# Side-chain replacements in an antibody Fv against an EAL domain-containing protein

The site on this EAL domain-containing protein from Planctomycetota intersperses acidic, basic and hydrophobic residues, mostly along strands and loops. A binder must cover the nonpolar surface while accommodating charges of both signs.

Target sequence: MDTKVVLDELMELLEKNGVKIRKDSLGGGGSGLCKLKEGYFFFWDIDSNSYENALNCARAVKEIVDIETIYLRPEVREFIENH

Starting Fv: VH: QVQLQQSGPRLVRPSQTLSLTCAISGDSISTSLAWWSWIRQSPSRGLEWLGRTFPQVKGRNDYAVSVKSRITVNPDTSRNQFTLQLNSVTPEDTALYYCARTDLSYTSRFEHYFDYWGQGTLVTVSS VL: QSALTQPASVSGSPGQSITISCTGTSSDIDDDDSINWYQQHPDKAPKVLLYEVSKRPSGVSSRFSGSKSGNTASLTISGLQAEDQADYHCSSLVRGIGTVFGGGTKLTVL

Here is the predicted structure of the unmutated complex.
Amino acid sequence: MDTKVVLDELMELLEKNGVKIRKDSLGGGGSGLCKLKEGYFFFWDIDSNSYENALNCARAVKEIVDIETIYLRPEVREFIENH
Amino acid sequence: QVQLQQSGPRLVRPSQTLSLTCAISGDSISTSLAWWSWIRQSPSRGLEWLGRTFPQVKGRNDYAVSVKSRITVNPDTSRNQFTLQLNSVTPEDTALYYCARTDLSYTSRFEHYFDYWGQGTLVTVSS
Amino acid sequence: QSALTQPASVSGSPGQSITISCTGTSSDIDDDDSINWYQQHPDKAPKVLLYEVSKRPSGVSSRFSGSKSGNTASLTISGLQAEDQADYHCSSLVRGIGTVFGGGTKLTVL
Repeated sequence: MDTKVVLDELMELLEKNGVKIRKDSLGGGGSGLCKLKEGYFFFWDIDSNSYENALNCARAVKEIVDIETIYLRPEVREFIENH
Repeated sequence: QVQLQQSGPRLVRPSQTLSLTCAISGDSISTSLAWWSWIRQSPSRGLEWLGRTFPQVKGRNDYAVSVKSRITVNPDTSRNQFTLQLNSVTPEDTALYYCARTDLSYTSRFEHYFDYWGQGTLVTVSS
Repeated sequence: QSALTQPASVSGSPGQSITISCTGTSSDIDDDDSINWYQQHPDKAPKVLLYEVSKRPSGVSSRFSGSKSGNTASLTISGLQAEDQADYHCSSLVRGIGTVFGGGTKLTVL
């Protein structure tokens, strides 16, 4: 339950930093950050559970965003730092 | 302006392979940030998505469960086109077949629609 | 059998407003902001009218509007015109399946 809220917040953070989010049915295990010709995309795989999508989204955030320079809700910051 | 032009036989015998081609003008299958799909339409099943290819990621294809054992969708970058192969057809595969594009270059998370369609090819599977 | 249910037909007179429904048969359509609507005239390919529930592509009249409540999306056509006589299809991205279309609705303008 909490991972769905965390995922939403992480995806919003990516969007604020220029990453495009694309929701799709990718067969499970298809979520992640992808560098394409037109920039960075985060693929949100609706066939994966919210924890797996949040994990991959947190990894994308660590690659794109300097989290030390922004406010994050404590639960979200802890999720990023533990993964 | 993007246009999708379909070609292929209109009569196929049972157990044979249905093959259709979708030629693209006004866009490039090798560089476009897009999914390229095949969709069919019949009176009994309405519109039915069959499969797609995403040429920006090599080998990235998705197929509907109902046909995944029999379908192949292939990009052909040298001819700016993509193809449908549906093996072992039966009369239940009789339908009007469309190719279609989903553009991924815009900013919305949920923008997942078919913006350009081919003209349609009515394929009859009959002895 | 489609996971998305539409009425088979609806009718209206010029100038009226009509609404076409699209109801999910699965309780898991709750993140279904990927709902699209297509218009299809006889012997023509479908054409997108709305995407993301209610957004209009460039060139689509503001007479077409969309909404969602629970598992039901709605297409509303205001100021009905003879040219609106067509088939209308909804679609959605369904978990575990991919893109699914509704059964379609034939709109007759009287």

Binder residues carry H: (heavy) or L: (light), target residues have no prefix, and numbering is sequential along each chain. All structures and outcomes are computational predictions, untested by experiment. Each candidate modifies the current lead, initially the starting Fv, and is compared with it.

## 1. H:S105R + L:S34A + L:R95K

H:Ser105 grazes Lys20, Arg22 and Glu38, L:Ser34 has no persistent contact, and L:Arg95 rests against Ile46 and hydrogen-bonds to its backbone. The candidate scores below the current lead. L:Lys95 lies against Asp47 instead, so losing the Ile46 contacts may contribute.

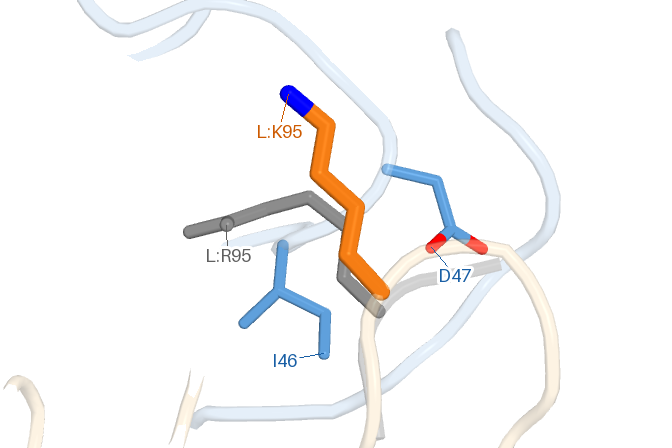
L:R95K near Ile46 and Asp47, with the old side chain gray, the new one orange and target residues blue. Only one of the repeated predictions is pictured each time, with dashes for its possible hydrogen bonds; the description keeps to bonds found in a majority of the models.

## 2. H:V57M + H:R60M

H:Val57 makes no lasting contact, while H:Arg60 hydrogen-bonds to the Leu26 backbone. The candidate scores about level. H:Met57 meets Cys34 and H:Met60 meets Leu26, nonpolar contacts that perhaps offset the lost bond.

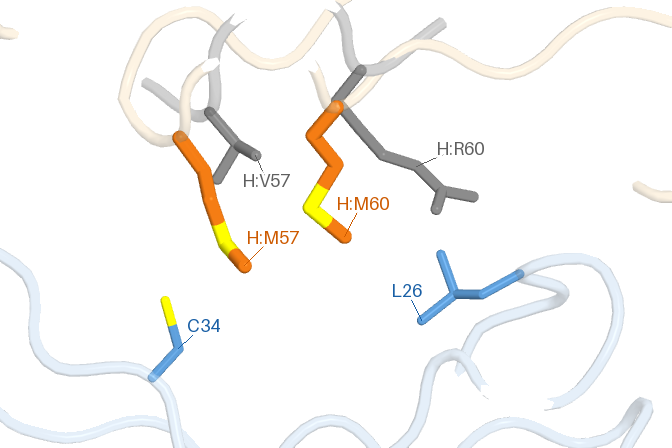
H:V57M + H:R60M near Leu26 and Cys34.

## 3. H:S108Y + H:R109D

The H:Ser108 backbone hydrogen-bonds to Arg22. H:Arg109 lies along Met11, Glu15 and Ile21, forming a salt bridge with Glu15 and a backbone hydrogen bond with Lys23. The modelled interface deteriorates. H:Tyr108 only brushes Arg22, and H:Asp109 pairs with Arg22 but sits near Glu15, suggesting charge repulsion.

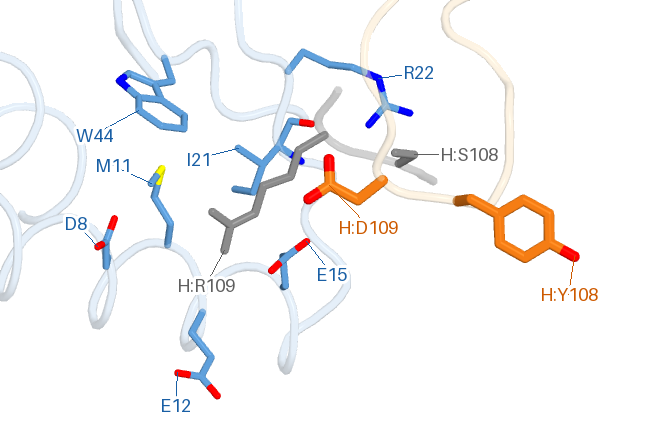
H:S108Y + H:R109D near Met11, Glu15, Ile21 and Arg22.

## 4. H:F110Q + L:S34Q

H:Phe110 rests on Lys23 and Trp44, whereas L:Ser34 lacks a regular partner. The calculation shows little preference. H:Gln110 keeps only Lys23, which L:Gln34 skims, so the Trp44 contact may be dispensable.

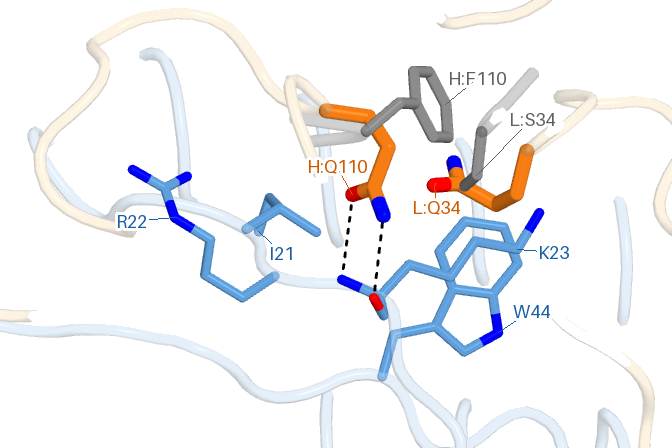
H:F110Q + L:S34Q near Lys23 and Trp44.

## 5. H:S105R + L:S34Y + L:G98Q

H:Ser105 lightly contacts Lys20, Arg22 and Glu38, L:Gly98 grazes Ser25, and L:Ser34 is unengaged. The calculation strongly disfavors this combination and cannot place the binder reliably. Three enlarged residues might crowd the interface, but no contacts are available to confirm this.

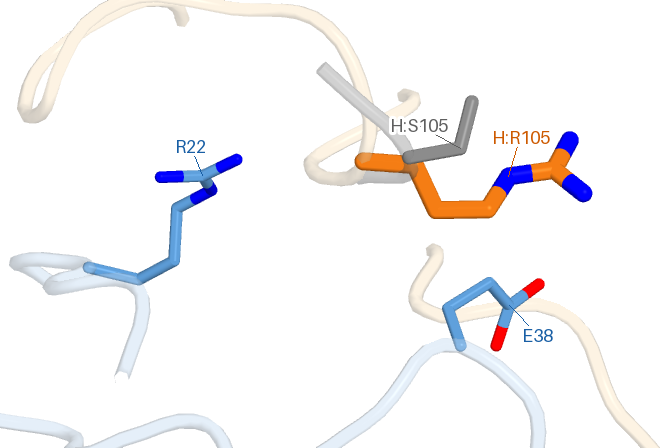
H:S105R near Arg22 and Glu38.

## 6. H:R60S + L:L93M + L:R95Q

H:Arg60 and L:Arg95 hydrogen-bond to the Leu26 and Ile46 backbones, respectively, and L:Leu93 touches Asp24, Ser25 and Ile46. The candidate scores below the current lead. L:Gln95 preserves its contacts, so the likelier costs are H:Ser60, which disengages, and L:Met93, which retains only Ser25.

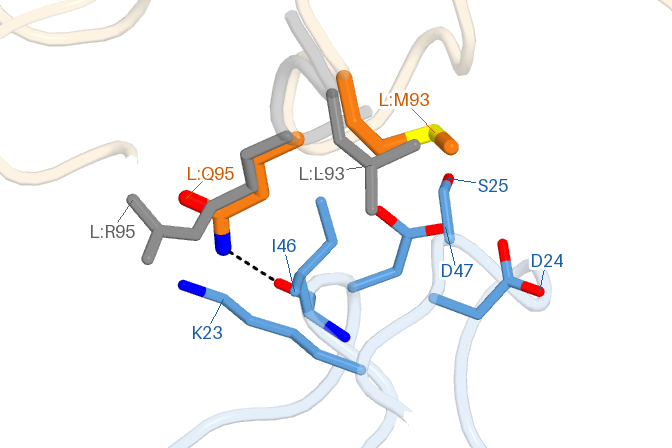
L:L93M + L:R95Q near Asp24, Ser25 and Ile46.

## 7. H:S105A + L:D32G

Both original residues make marginal contacts, H:Ser105 with Lys20, Arg22 and Glu38, and L:Asp32 with Lys23. The modelled interface improves, and this becomes the current lead. The contacts are essentially unchanged and do not explain the gain.

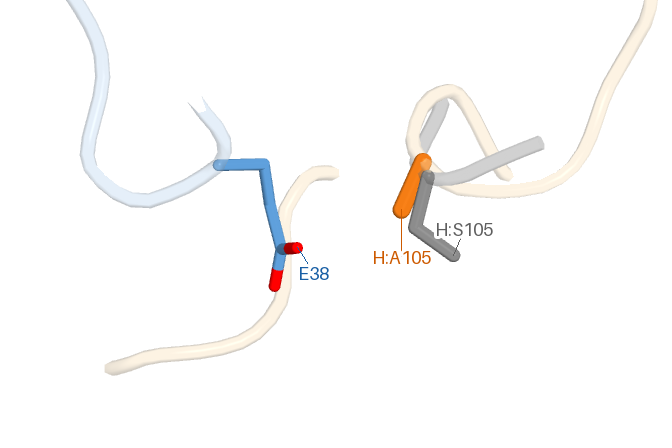
H:S105A near Glu38.

## 8. H:L33I + H:A105S

H:Leu33 sits against Leu36, Glu38 and Phe41, while H:Ala105 skims Lys20, Arg22 and Glu38. The calculation favors the pair, and both are carried forward. H:Ile33 keeps the same partners. The restored H:Ser105 now hydrogen-bonds to Glu38 and, through its backbone, to Lys20, so isoleucine may subtly reseat the neighboring loop.

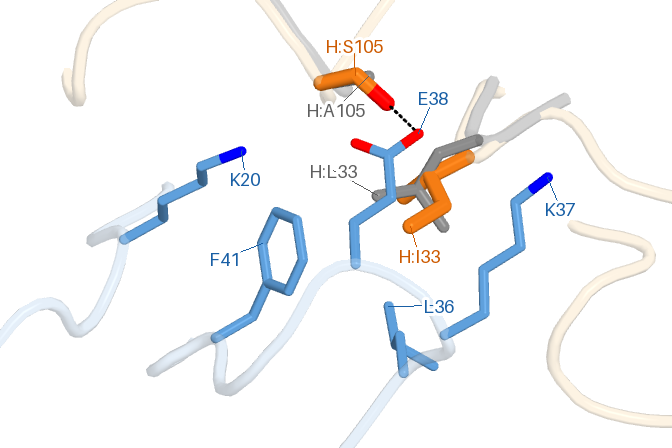
H:L33I + H:A105S near Lys20, Leu36, Glu38 and Phe41.

## 9. H:S105Y + H:R109F

H:Ser105 bonds to Lys20 and Glu38, and H:Arg109 engages Met11, Glu15, Ile21 and Lys23. The modelled interface deteriorates. H:Tyr105 leans on both partners but loses the Glu38 hydrogen bond, and H:Phe109 keeps only Met11 and Ile21. Aromatic packing apparently cannot replace the lost polar interactions.

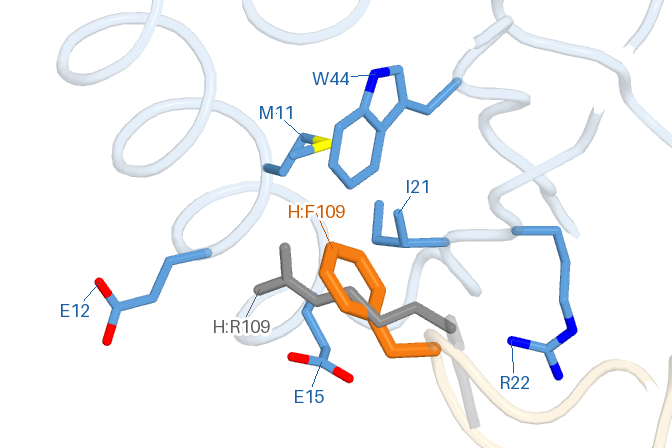
H:R109F near Met11, Glu15 and Ile21.

## 10. H:H112Y + L:D33K

H:His112 abuts and hydrogen-bonds to Asp24, and L:Asp33 brushes Lys23. This candidate scores far below the current lead. H:Tyr112 touches Asp24 without the bond, and L:Lys33 has no stable contact. The missing bond and repulsion from Lys23 are both plausible causes.

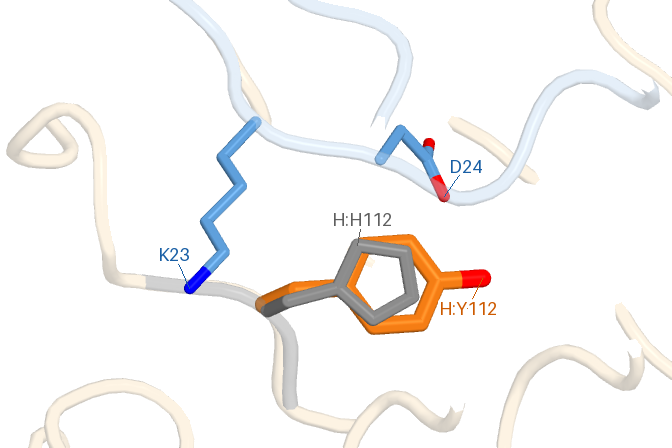
H:H112Y near Lys23 and Asp24.

## 11. H:S105E + H:R109K + L:D30A

H:Ser105 bonds to Lys20 and Glu38, while H:Arg109 and L:Asp30 form salt bridges with Glu15 and Lys23, respectively. The candidate scores above the current lead and succeeds it. H:Glu105 keeps the Lys20 bond and gains a salt bridge to Lys37, which H:Ile33 now also touches. H:Lys109 retains Glu15, and L:Ala30 disengages. The new ion pair may help, although no replacement is tested alone.

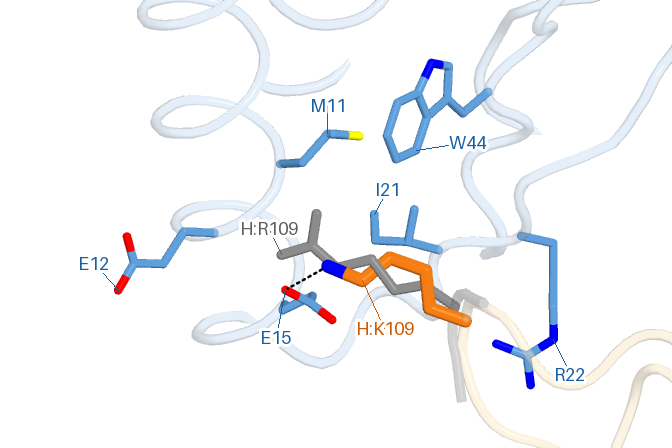
H:R109K near Met11, Glu15 and Ile21.

## 12. H:I33V + L:D31G + L:D33S

H:Ile33 covers Leu36, Lys37 and Phe41. L:Asp31 grazes Lys23, with which L:Asp33 now forms a salt bridge. The combination is heavily disfavored by the calculation, and no dependable complex emerges. Reduced nonpolar bulk and the loss of acids near Lys23 are tentative explanations.

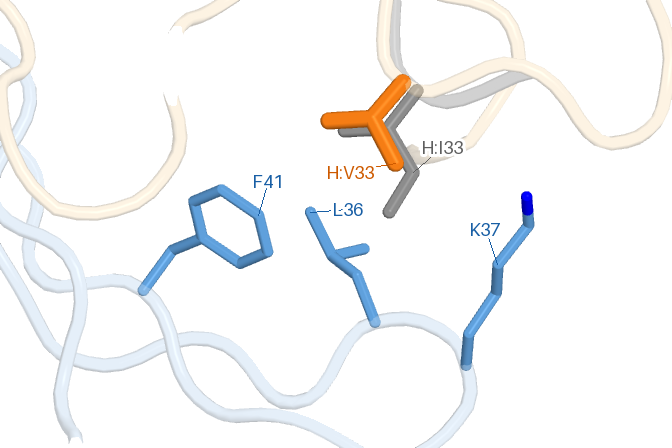
H:I33V, superimposed on the earlier design's pose, near Leu36, Lys37 and Phe41.

## 13. H:T107D + L:D33N

The H:Thr107 backbone hydrogen-bonds to Arg22, and L:Asp33 pairs with Lys23. The modelled interface deteriorates sharply. Both interactions disappear, H:Thr31 and H:Ile33 lose Lys37, and H:Glu105 approaches the like-charged Glu38. Neutral asparagine cannot sustain a salt bridge, which probably contributes.

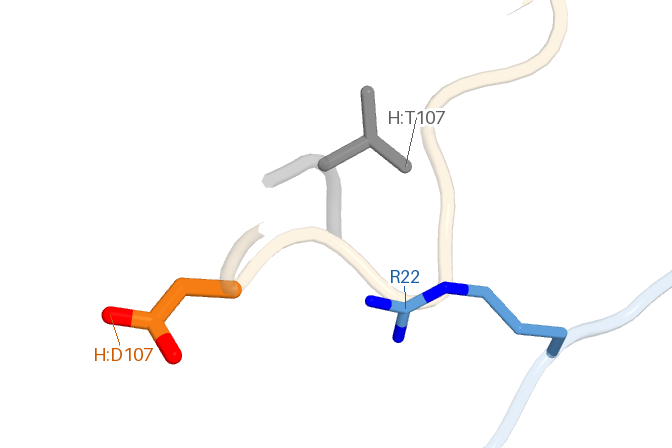
H:T107D near Arg22, with the old binder superimposed on the new pose.

## 14. H:E105D + H:F110Y + L:V94Y

H:Glu105 engages Lys20 and Lys37, H:Phe110 rests on Lys23 and Trp44, and L:Val94 skims Ser25 and Ile46. The result scores far below the current lead. Both tyrosines keep the former contacts, but H:Asp105 pairs with Lys20 and lies near Glu38. The shorter acid may fail to reach Lys37, and H:Thr31 and H:Arg60 also lose hydrogen bonds.

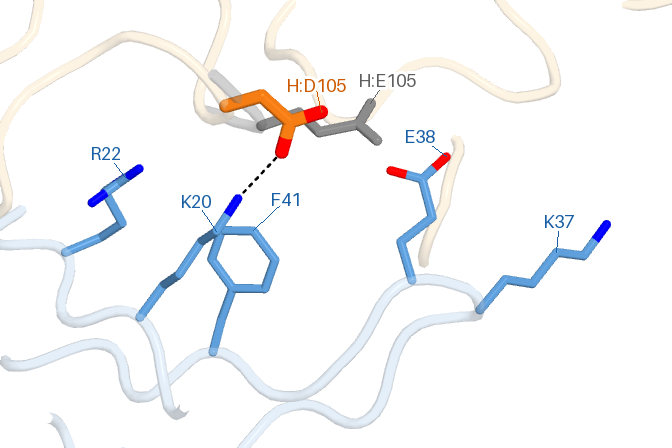
H:E105D near Lys20, Lys37 and Glu38.

## 15. H:E105S + H:K109P

H:Glu105 and H:Lys109 form salt bridges with Lys37 and Glu15, respectively. The calculation disfavors these replacements. H:Ser105 bonds to Lys20 and Glu38, and H:Pro109 retains Ile21 and the Lys23 backbone bond, leaving the lost ion pairs as the likely cost.

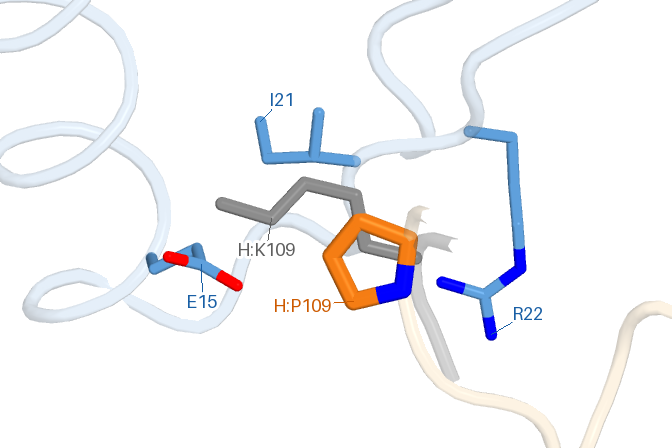
H:K109P near Glu15, Ile21 and Arg22.

## 16. H:I33Q + H:L104D

H:Ile33 contacts Leu36, Lys37 and Phe41, while H:Leu104 lies on Phe43 and bonds to Arg22 through its backbone. The candidate scores far below the current lead, and its placement is uncertain. Polar side chains presumably suit this hydrophobic patch poorly.

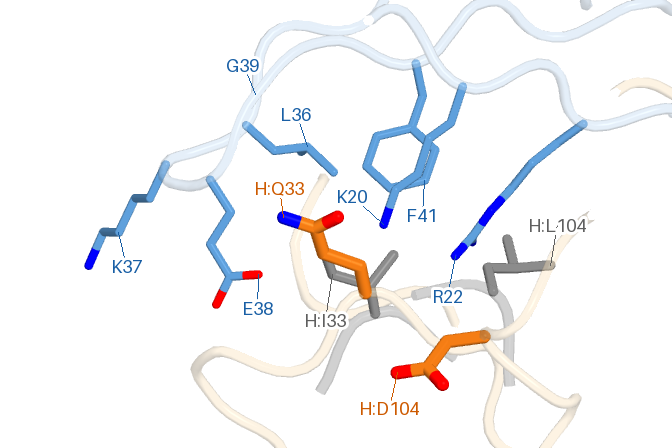
H:I33Q + H:L104D near Arg22, Leu36, Lys37 and Phe41.

## Final design and site preferences

Candidate 11 is the best overall and scores far above the start. It carries H:L33I + H:S105E + H:R109K + L:D30A + L:D32G.

Final Fv: VH: QVQLQQSGPRLVRPSQTLSLTCAISGDSISTSIAWWSWIRQSPSRGLEWLGRTFPQVKGRNDYAVSVKSRITVNPDTSRNQFTLQLNSVTPEDTALYYCARTDLEYTSKFEHYFDYWGQGTLVTVSS VL: QSALTQPASVSGSPGQSITISCTGTSSDIADGDSINWYQQHPDKAPKVLLYEVSKRPSGVSSRFSGSKSGNTASLTISGLQAEDQADYHCSSLVRGIGTVFGGGTKLTVL

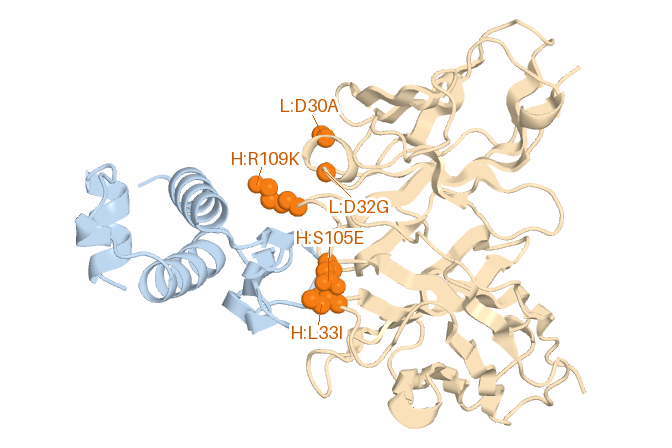
The final complex, with the target pale blue, the binder pale orange and side chains differing from the start as orange spheres.

The predictions favor a third heavy-chain loop whose backbone hydrogen-bonds to Lys20, Arg22 and Lys23, with complementary charges around it: glutamate at H:105 for Lys37, lysine or arginine at H:109 for Glu15, and aspartate at L:33 for Lys23. They also favor aliphatic H:Ile33 and H:Leu104, alongside H:Phe54, over the Leu36, Phe41 and Phe43 patch. H:Trp35, H:Arg52 and H:His112 supply polar partners for Asp24, while H:Arg60 and L:Arg95 bond to target loop backbones. H:110 appears more tolerant.

Disfavored candidates remove the charge at H:109 or L:33, put arginine, tyrosine or aspartate at H:105, replace H:His112 with tyrosine, or bring polar groups onto the hydrophobic patch. Because every candidate combines replacements, these preferences for individual positions remain inferences.